Side-chain edits in a minibinder against molybdopterin converting factor subunit 1

The target is molybdopterin converting factor subunit 1 from an unclassified Acidocella.

Target sequence: MRANAMQVLYFAWLRERIGKSAEELELPPGITTPAGLIAWLRTRGPGYEAAFIEDAKIRCAIDQEFQPLDATLDGAKEIAFFPPMTGG

Starting minibinder sequence: PTPEEEERYLRAVAELFKAAREFAREYGERLGVSEERIEEVSREAGDIVVESQGKISIEEIRRIVKEEFAR

Co-folded model of the target and the binder:
């Protein structure tokens, strides 16, 4: 049986704050974009909240292609989250 | 950083991230190692690209991937 779950990957200090590098999850109803998913992930615990505190600066790749945070997650099998460029 | 620096960062990371993870998968499949190992090395390759801010060369990341599979 194939699950309709999506793989979520966390890189760099996102991984450290969340405490995992990957997880499989089923998109909650009404969440269709990376921005929506980030908002929901922040409700899951303090590690997620800390990782996504500046959510507008987080970048993502849907099925290994970088996409804006308002892109559709419909049909996606994997989303990866990256921290913003450090420095400045 | 400036918007222009951010765009160059994203473009460099995106191109190299995809290339590095594709190489890790293809190389690991050729070696016949487990899917779990392939995923582990693929994630490590992606992490190196991200932490380098896309400044690592494709040749260097490919060398690292080959060494990781040899461990």
């Amino acid at each position: 049986m194939r699950a309709n779950a999506m793989q979520v990957l966390y890189f760099a200090w996102l991984r450290e704050r969340i405490g995992k590098s990957a997880e499989e999850l089923e998109l909650p109803p009404g969440i269709t974009t990376p921005a929506g998913l980030i908002a929901w992930l922040r409700t899951r615990g303090p590690g997620y909240e800390a990782a996504f505190i500046e959510d507008a600066k987080i970048r993502c790749a849907i099925d290994q292609e970088f996409q804006p945070l308002d892109a559709t997650l419909d049909g996606a099998k994997e989303i990866a989250f990256f921290p913003p460029m450090t420095g400045g | 950083p400036t918007p222009e620096e951010e765009e160059r960062y994203l473009r460099a990371v995106a191109e190299l991230f995809k290339a590095a993870r594709e190489f890790a998968r293809e190389y690991g499949e050729r070696l016949g190692v487990s899917e779990e190992r392939i995923e582990e090395v693929s994630r490590e390759a992606g992490d190196i690209v991200v932490e380098s801010q896309g400044k690592i060369s494709i040749e260097e990341i490919r060398r690292i991937v080959k060494e990781e599979f040899a461990r």

All structures and outcomes described here are computed predictions, and none rests on a binding measurement.

The first variant makes two edits, Val13Asp and Ala14Leu, in the parent sequence (the best design so far, here the starting one). Both original residues lie on the binder's first helix and rest against target Phe66. Once these edits are adopted, the binder is predicted to hold the target more loosely, and they are not kept. The complex cannot be modelled reliably, so the new contacts are unknown. A carboxylate beside an aromatic ring would shed water with little in return, which makes Asp13 a plausible culprit, but its effect cannot be separated from that of Leu14.

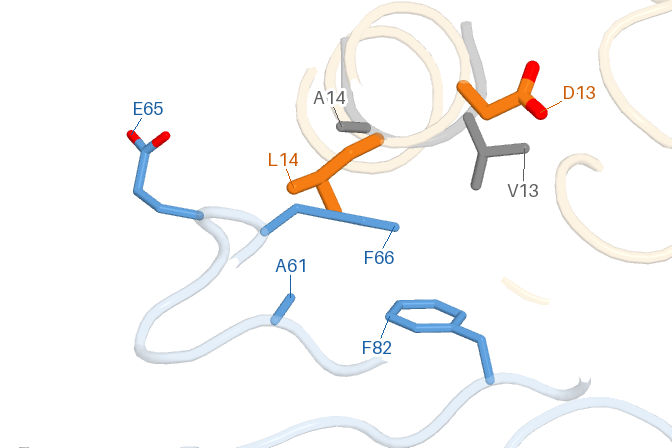
Val13Asp and Ala14Leu, overlaid on the parent's pose near target Ala61, Glu65, Phe66 and Phe82, with old side chains in gray, new ones in orange and target residues in blue. The close-ups each come from a single predicted structure, whose polar contacts are dashed; the text counts only contacts that most of the models share.

The next variant combines Glu6Asp and Leu10Ile, also on the first helix. Binder Glu6 forms a salt bridge with target Arg59, and Leu10 lies against Arg59 and Phe66. With both edits in place, the target is expected to be engaged less well than by the parent sequence, which is retained. The placement of the binder is uncertain. Aspartate keeps the charge but has a shorter reach, while isoleucine moves the branch point toward the backbone, and either could disturb the fit around Arg59.

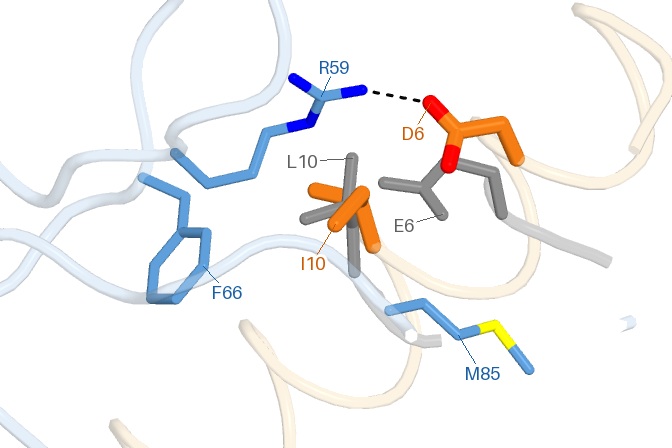
Glu6Asp and Leu10Ile with target Arg59, Phe66 and Met85.

Glu51Met alters a residue on the binder's second helix that touches target Ala12. The bottom line is that predicted binding is essentially unaffected, and the edit is not carried forward. Met51 still touches Ala12, while elsewhere binder Tyr9 loses its hydrogen bond to the backbone of target Pro83. This contact with Ala12 apparently does not require a charged side chain.

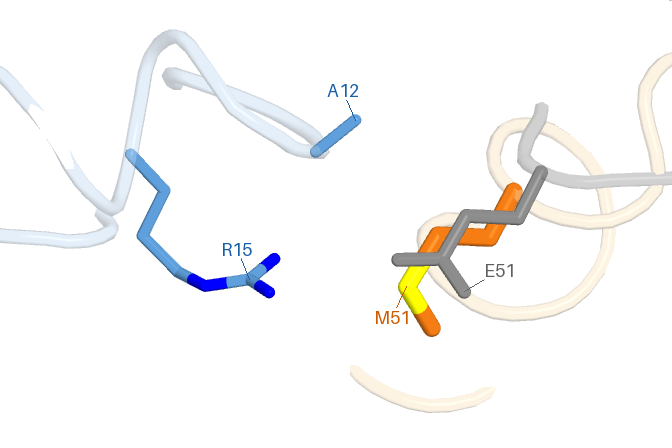
Glu51Met with target Ala12 and Arg15.

Tyr9Phe and Val50Leu together change both helices. Binder Tyr9 hydrogen-bonds to the backbone of target Pro83 and lies along Pro84 and Met85, while Val50 sits against target Phe11, Phe82 and Pro83. For this variant, we would expect binding to be much weaker than that of the parent sequence, and it is discarded. No dependable model of the complex emerges. Phenylalanine lacks the hydroxyl that makes the hydrogen bond, and leucine may be too long for the space that valine fills. Either could account for the loss.

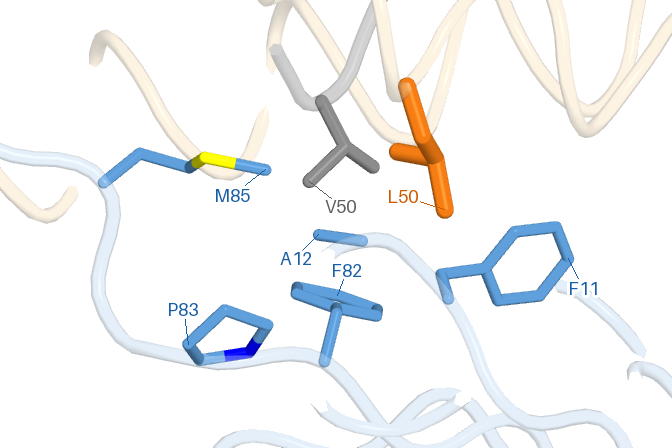
Val50Leu with target Phe11, Ala12, Phe82, Pro83 and Met85.

Glu6Arg reverses the charge of the binder residue that pairs with target Arg59. Introduced into this binder, it is a large predicted setback, so Glu6 stays. The binding arrangement is unresolved. The edit probably trades an attraction for a repulsion, and the starting interface may have too little support elsewhere to absorb that cost.

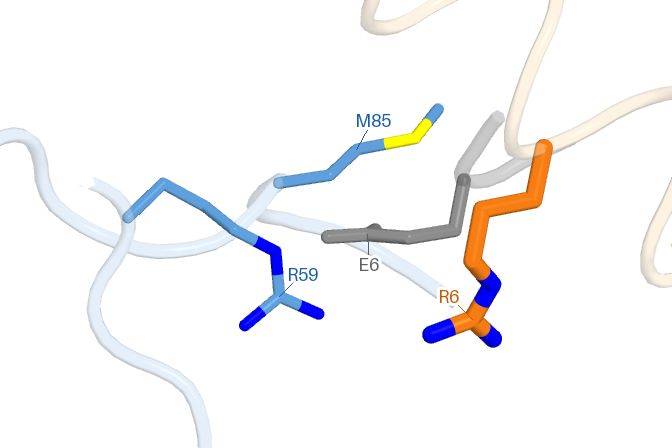
Glu6Arg, overlaid on the parent's pose, with target Arg59 and Met85.

Glu5Met is then paired with Leu10Ile. Binder Glu5 only grazes target Met85, whereas Leu10 contacts target Arg59 and Phe66. Once the pair is adopted, the modelled binder grips the target less tightly, and the parent sequence stands. Again there is no trustworthy structure to inspect. Ile10 is shared with an earlier weakened variant, which casts some suspicion on it in this background, but each time it has been accompanied by another edit.

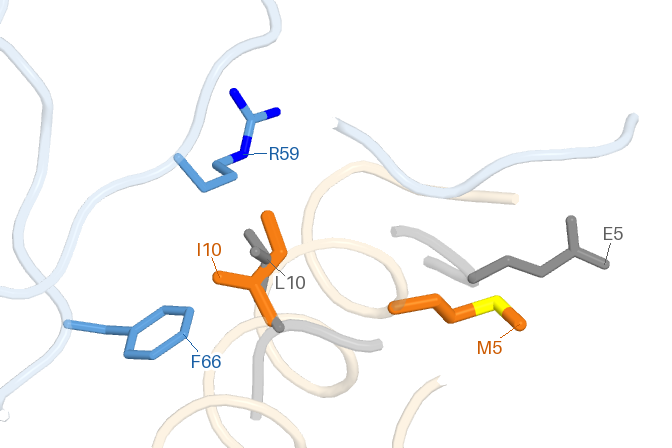
Glu5Met and Leu10Ile, overlaid on the parent's pose, with target Arg59 and Phe66.

Another variant joins Glu5Phe to Asp47Leu. Glu5 is marginal to the interface, near target Met85. Asp47, on the binder's second helix, leans on target Phe11, hydrogen-bonds to the backbone of Ala12 and forms a salt bridge with Arg15. With these edits in place, the target is predicted to be engaged far less well than by the parent sequence, and both are dropped. The model is too uncertain to assign contacts. Leucine can make neither of the polar interactions of Asp47, which is a likely explanation, although Phe5 may also contribute.

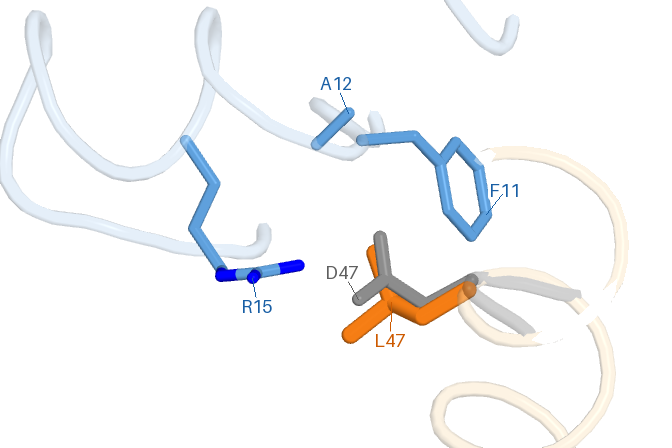
Asp47Leu, overlaid on the parent's pose, with target Phe11, Ala12 and Arg15.

Tyr9Ile replaces the binder ring that lies on target Pro84 and Met85 and donates a hydrogen bond to the Pro83 backbone. The net prediction is poorer binding, so Tyr9 is retained. Where Ile9 would sit cannot be established. A short, branched side chain offers neither the flat surface nor the hydroxyl of tyrosine, and this proline-containing target loop seems to favor one or both.

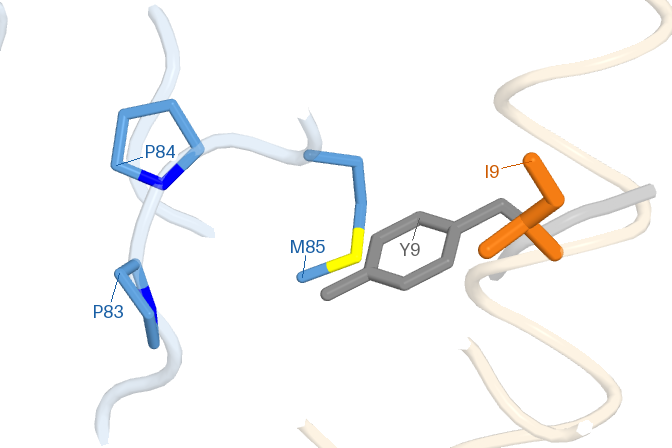
Tyr9Ile with target Pro83, Pro84 and Met85.

Glu5Pro and Asp47Asn come next, changing the binder residue that brushes target Met85 and the one that engages Phe11, the Ala12 backbone and Arg15. For this variant, we would expect binding on a par with the parent sequence, which remains unchanged. Pro5 makes no persistent contact with the target. Asn47 keeps the Phe11 contact and the Ala12 hydrogen bond, and both rests against and hydrogen-bonds to Arg15, which gains a salt bridge with binder Glu44. Meanwhile, binder Pro1 leaves target Met85, Val50 leaves Pro83, and Gln53 loses its hydrogen bond to Thr86. Gains near Arg15 may be offset by losses along this target loop.

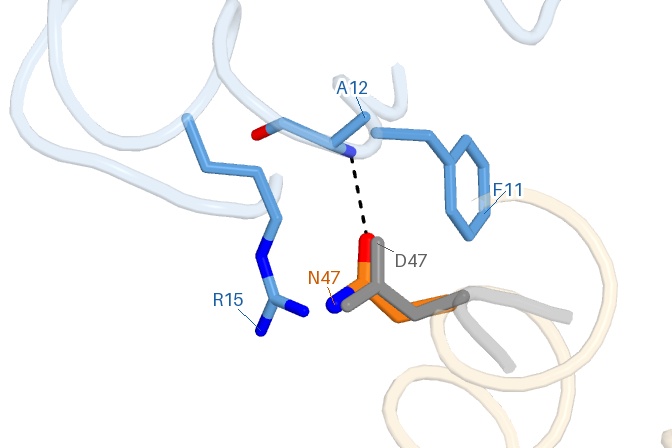
Asp47Asn with target Phe11, Ala12 and Arg15.

Lys18Gly removes a side chain on the binder's first helix that forms a salt bridge with target Glu65. Introduced into this binder, it is predicted to be a neutral change and is not adopted. Gly18 makes only glancing contact with target Gln64. Binder Val13 and Ala14 come away from Phe66, while binder Tyr9, Phe17 and Arg43 pick up contacts with target Phe82, Leu9 and Ser21, respectively. The salt bridge appears dispensable, perhaps because these new contacts compensate for it.

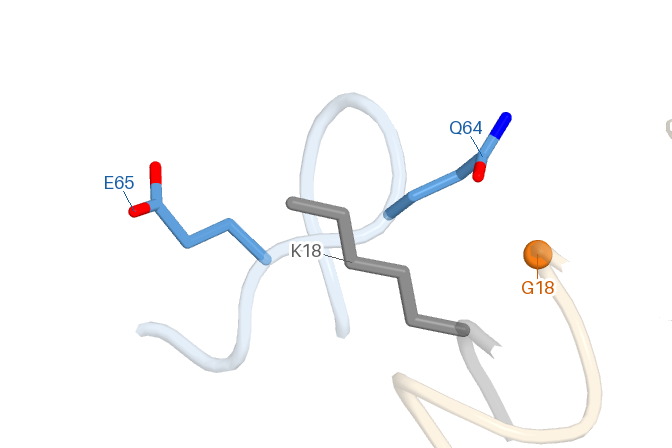
Lys18Gly with target Gln64 and Glu65.

Ala14Met lengthens a small binder side chain that touches target Phe66. Once this variant is adopted, the binder is predicted to bind more tightly, and it becomes the parent sequence. Met14 reaches target Ala61 and Gln64 as well as Phe66. Binder Lys18 now lies against Gln64 and hydrogen-bonds to its backbone, although Val50 loses contact with target Pro83. The flexible, unbranched methionine probably fills space that alanine leaves empty. Leucine was tried here only alongside Asp13, so the two larger residues cannot be compared fairly.

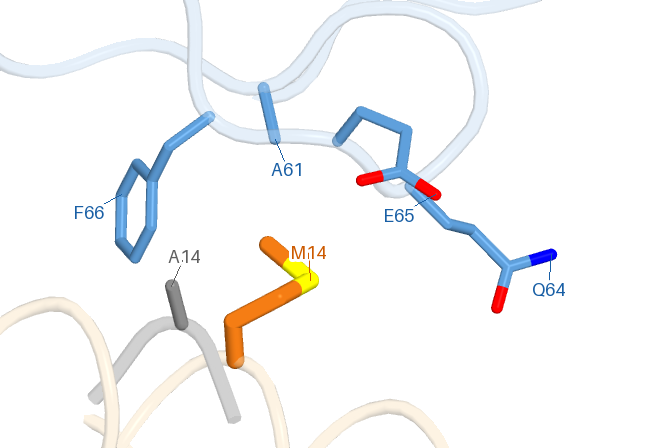
Ala14Met with target Ala61, Gln64, Glu65 and Phe66.

In the new parent sequence, Asp47Asn is made alone. As before, binder Asp47 contacts target Phe11, the Ala12 backbone and Arg15. With Asn47 in place, the target is expected to be engaged better than by the parent sequence, and the edit is carried forward. The amide preserves the Ala12 hydrogen bond and rests against Phe11 and Arg15. Target Arg15 forms a salt bridge with binder Glu44 and gives up those with positions 47 and 51. A neutral polar group may be easier to bury beside Phe11 while Glu44 supplies the countercharge. The earlier neutral result could reflect either the accompanying Pro5 or the absence of Met14.

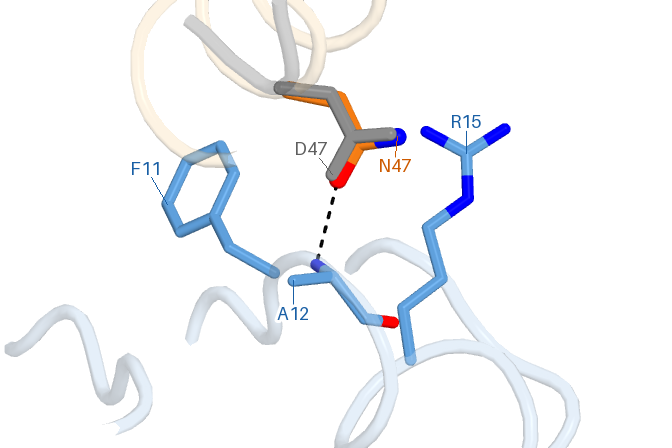
Asp47Asn with target Phe11, Ala12 and Arg15.

Asn47Phe puts an aromatic ring in place of the binder amide that touches target Phe11 and Arg15 and bonds to the Ala12 backbone. The bottom line is much poorer predicted binding, and Asn47 stays. Phe47 still meets Phe11 and Arg15, but the hydrogen bond is gone. Farther away, binder Tyr9 loses its Pro83 hydrogen bond and its Pro84 contact, and Glu5 loses a contact with Met85, suggesting that the bulky ring shifts the binder. Together with the Leu47 variant, this points to a need for a small hydrogen-bonding side chain here.

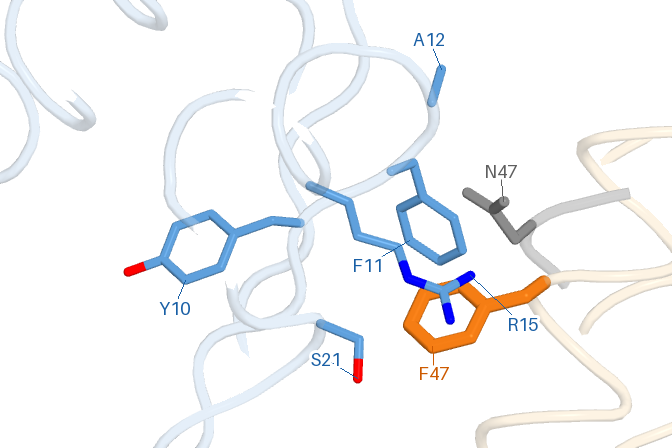
Asn47Phe with target Tyr10, Phe11, Ala12, Arg15 and Ser21.

Glu51Leu changes a binder residue that, in the current parent sequence, touches target Ala12 and lies close to the similarly charged target Glu16. For this variant, we would expect stronger binding than that of the parent sequence, which it replaces. Leu51 keeps the Ala12 contact with a nonpolar surface and presumably relieves the repulsion. Methionine also removed the charge, yet gave no predicted gain. Leucine may fit better, or the glutamate may have become a liability only after losing its pairing with target Arg15.

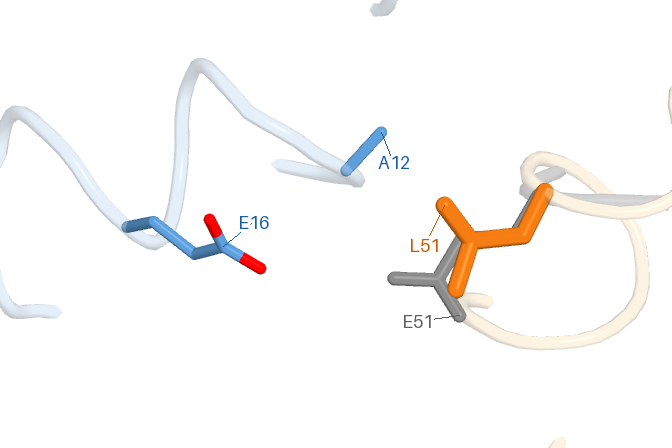
Glu51Leu with target Ala12 and Glu16.

Glu6Arg is next combined with Gly46Met. Binder Glu6 still pairs with target Arg59, and Gly46, on the second helix, scarcely reaches target Phe11. Introduced into this binder, the pair is a predicted improvement, and both edits are kept. Met46 settles against Phe11, whereas Arg6 only skims Arg59 and Met85. Binder Val13 gains contact with target Phe82, and Met14 with Glu65 and Phe66, while Lys18 loses its Glu65 salt bridge and its packing against Gln64. Methionine adds nonpolar surface and favors a helix more than glycine does, so it may outweigh the lost Arg59 pairing. Alternatively, the remodelled interface may simply tolerate Arg6 better than the starting one did. Neither edit is tested alone in this background, so neither can be given the credit.

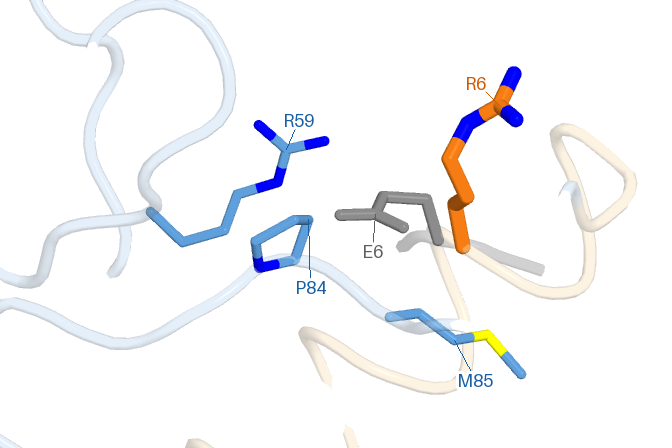
Glu6Arg with target Arg59, Pro84 and Met85.

Leu10Ile is then made by itself, at a binder position that now contacts target Arg59, Phe66 and Phe82. Once it is adopted, the binder is predicted to hold the target more tightly, and this variant becomes the parent sequence. Ile10 touches the same residues, so the contacts do not explain the gain, though a subtly better shape match is possible. The earlier losses with Ile10 may have arisen from its partner edits or from the different background.

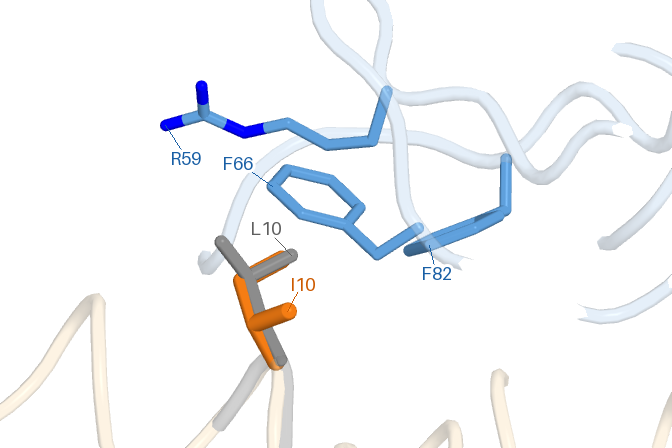
Leu10Ile with target Arg59, Phe66 and Phe82.

The best design overall carries Glu6Arg, Leu10Ile, Ala14Met, Gly46Met, Asp47Asn and Glu51Leu. It is predicted to bind far better than the starting design, and its interface is modelled with confidence.

Final minibinder sequence: PTPEERERYIRAVMELFKAAREFAREYGERLGVSEERIEEVSREAMNIVVLSQGKISIEEIRRIVKEEFAR

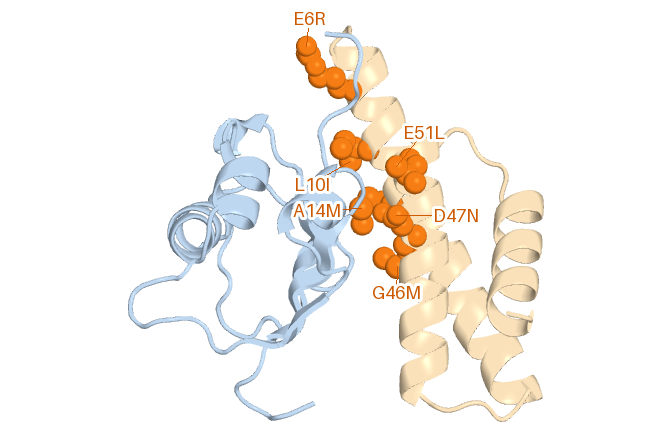
The whole final complex, with the target in pale blue, the binder in pale orange and side chains that differ from the start as orange spheres.

The predictions favor a binder that covers target Phe11, Phe66 and Phe82 with nonpolar side chains, supplied by Ile10, Val13, Met14 and Phe17 on the first helix and Met46 and Val50 on the second. Position 14 benefits from a long, flexible residue, and position 51 suits an uncharged leucine beside target Ala12 and Glu16. Hydrogen bonds to the target backbone are favored from a tyrosine at position 9 to Pro83 and from a small polar residue at 47, preferably asparagine, to Ala12. Around this core, binder Glu44 and Arg21 pair with target Arg15 and Glu78, and binder Arg43 and Gln53 hydrogen-bond to target Ser21 and Thr86, although these positions were not varied.

The predictions argue against large hydrophobic residues at position 47 and against replacing Tyr9. Asp13 and Leu50 also warrant caution, though each was tested only in combination. The Lys18 salt bridge seems expendable, whereas giving up the Glu6 salt bridge is predicted to be costly in the starting design and is tolerated only where the interface has also been changed elsewhere.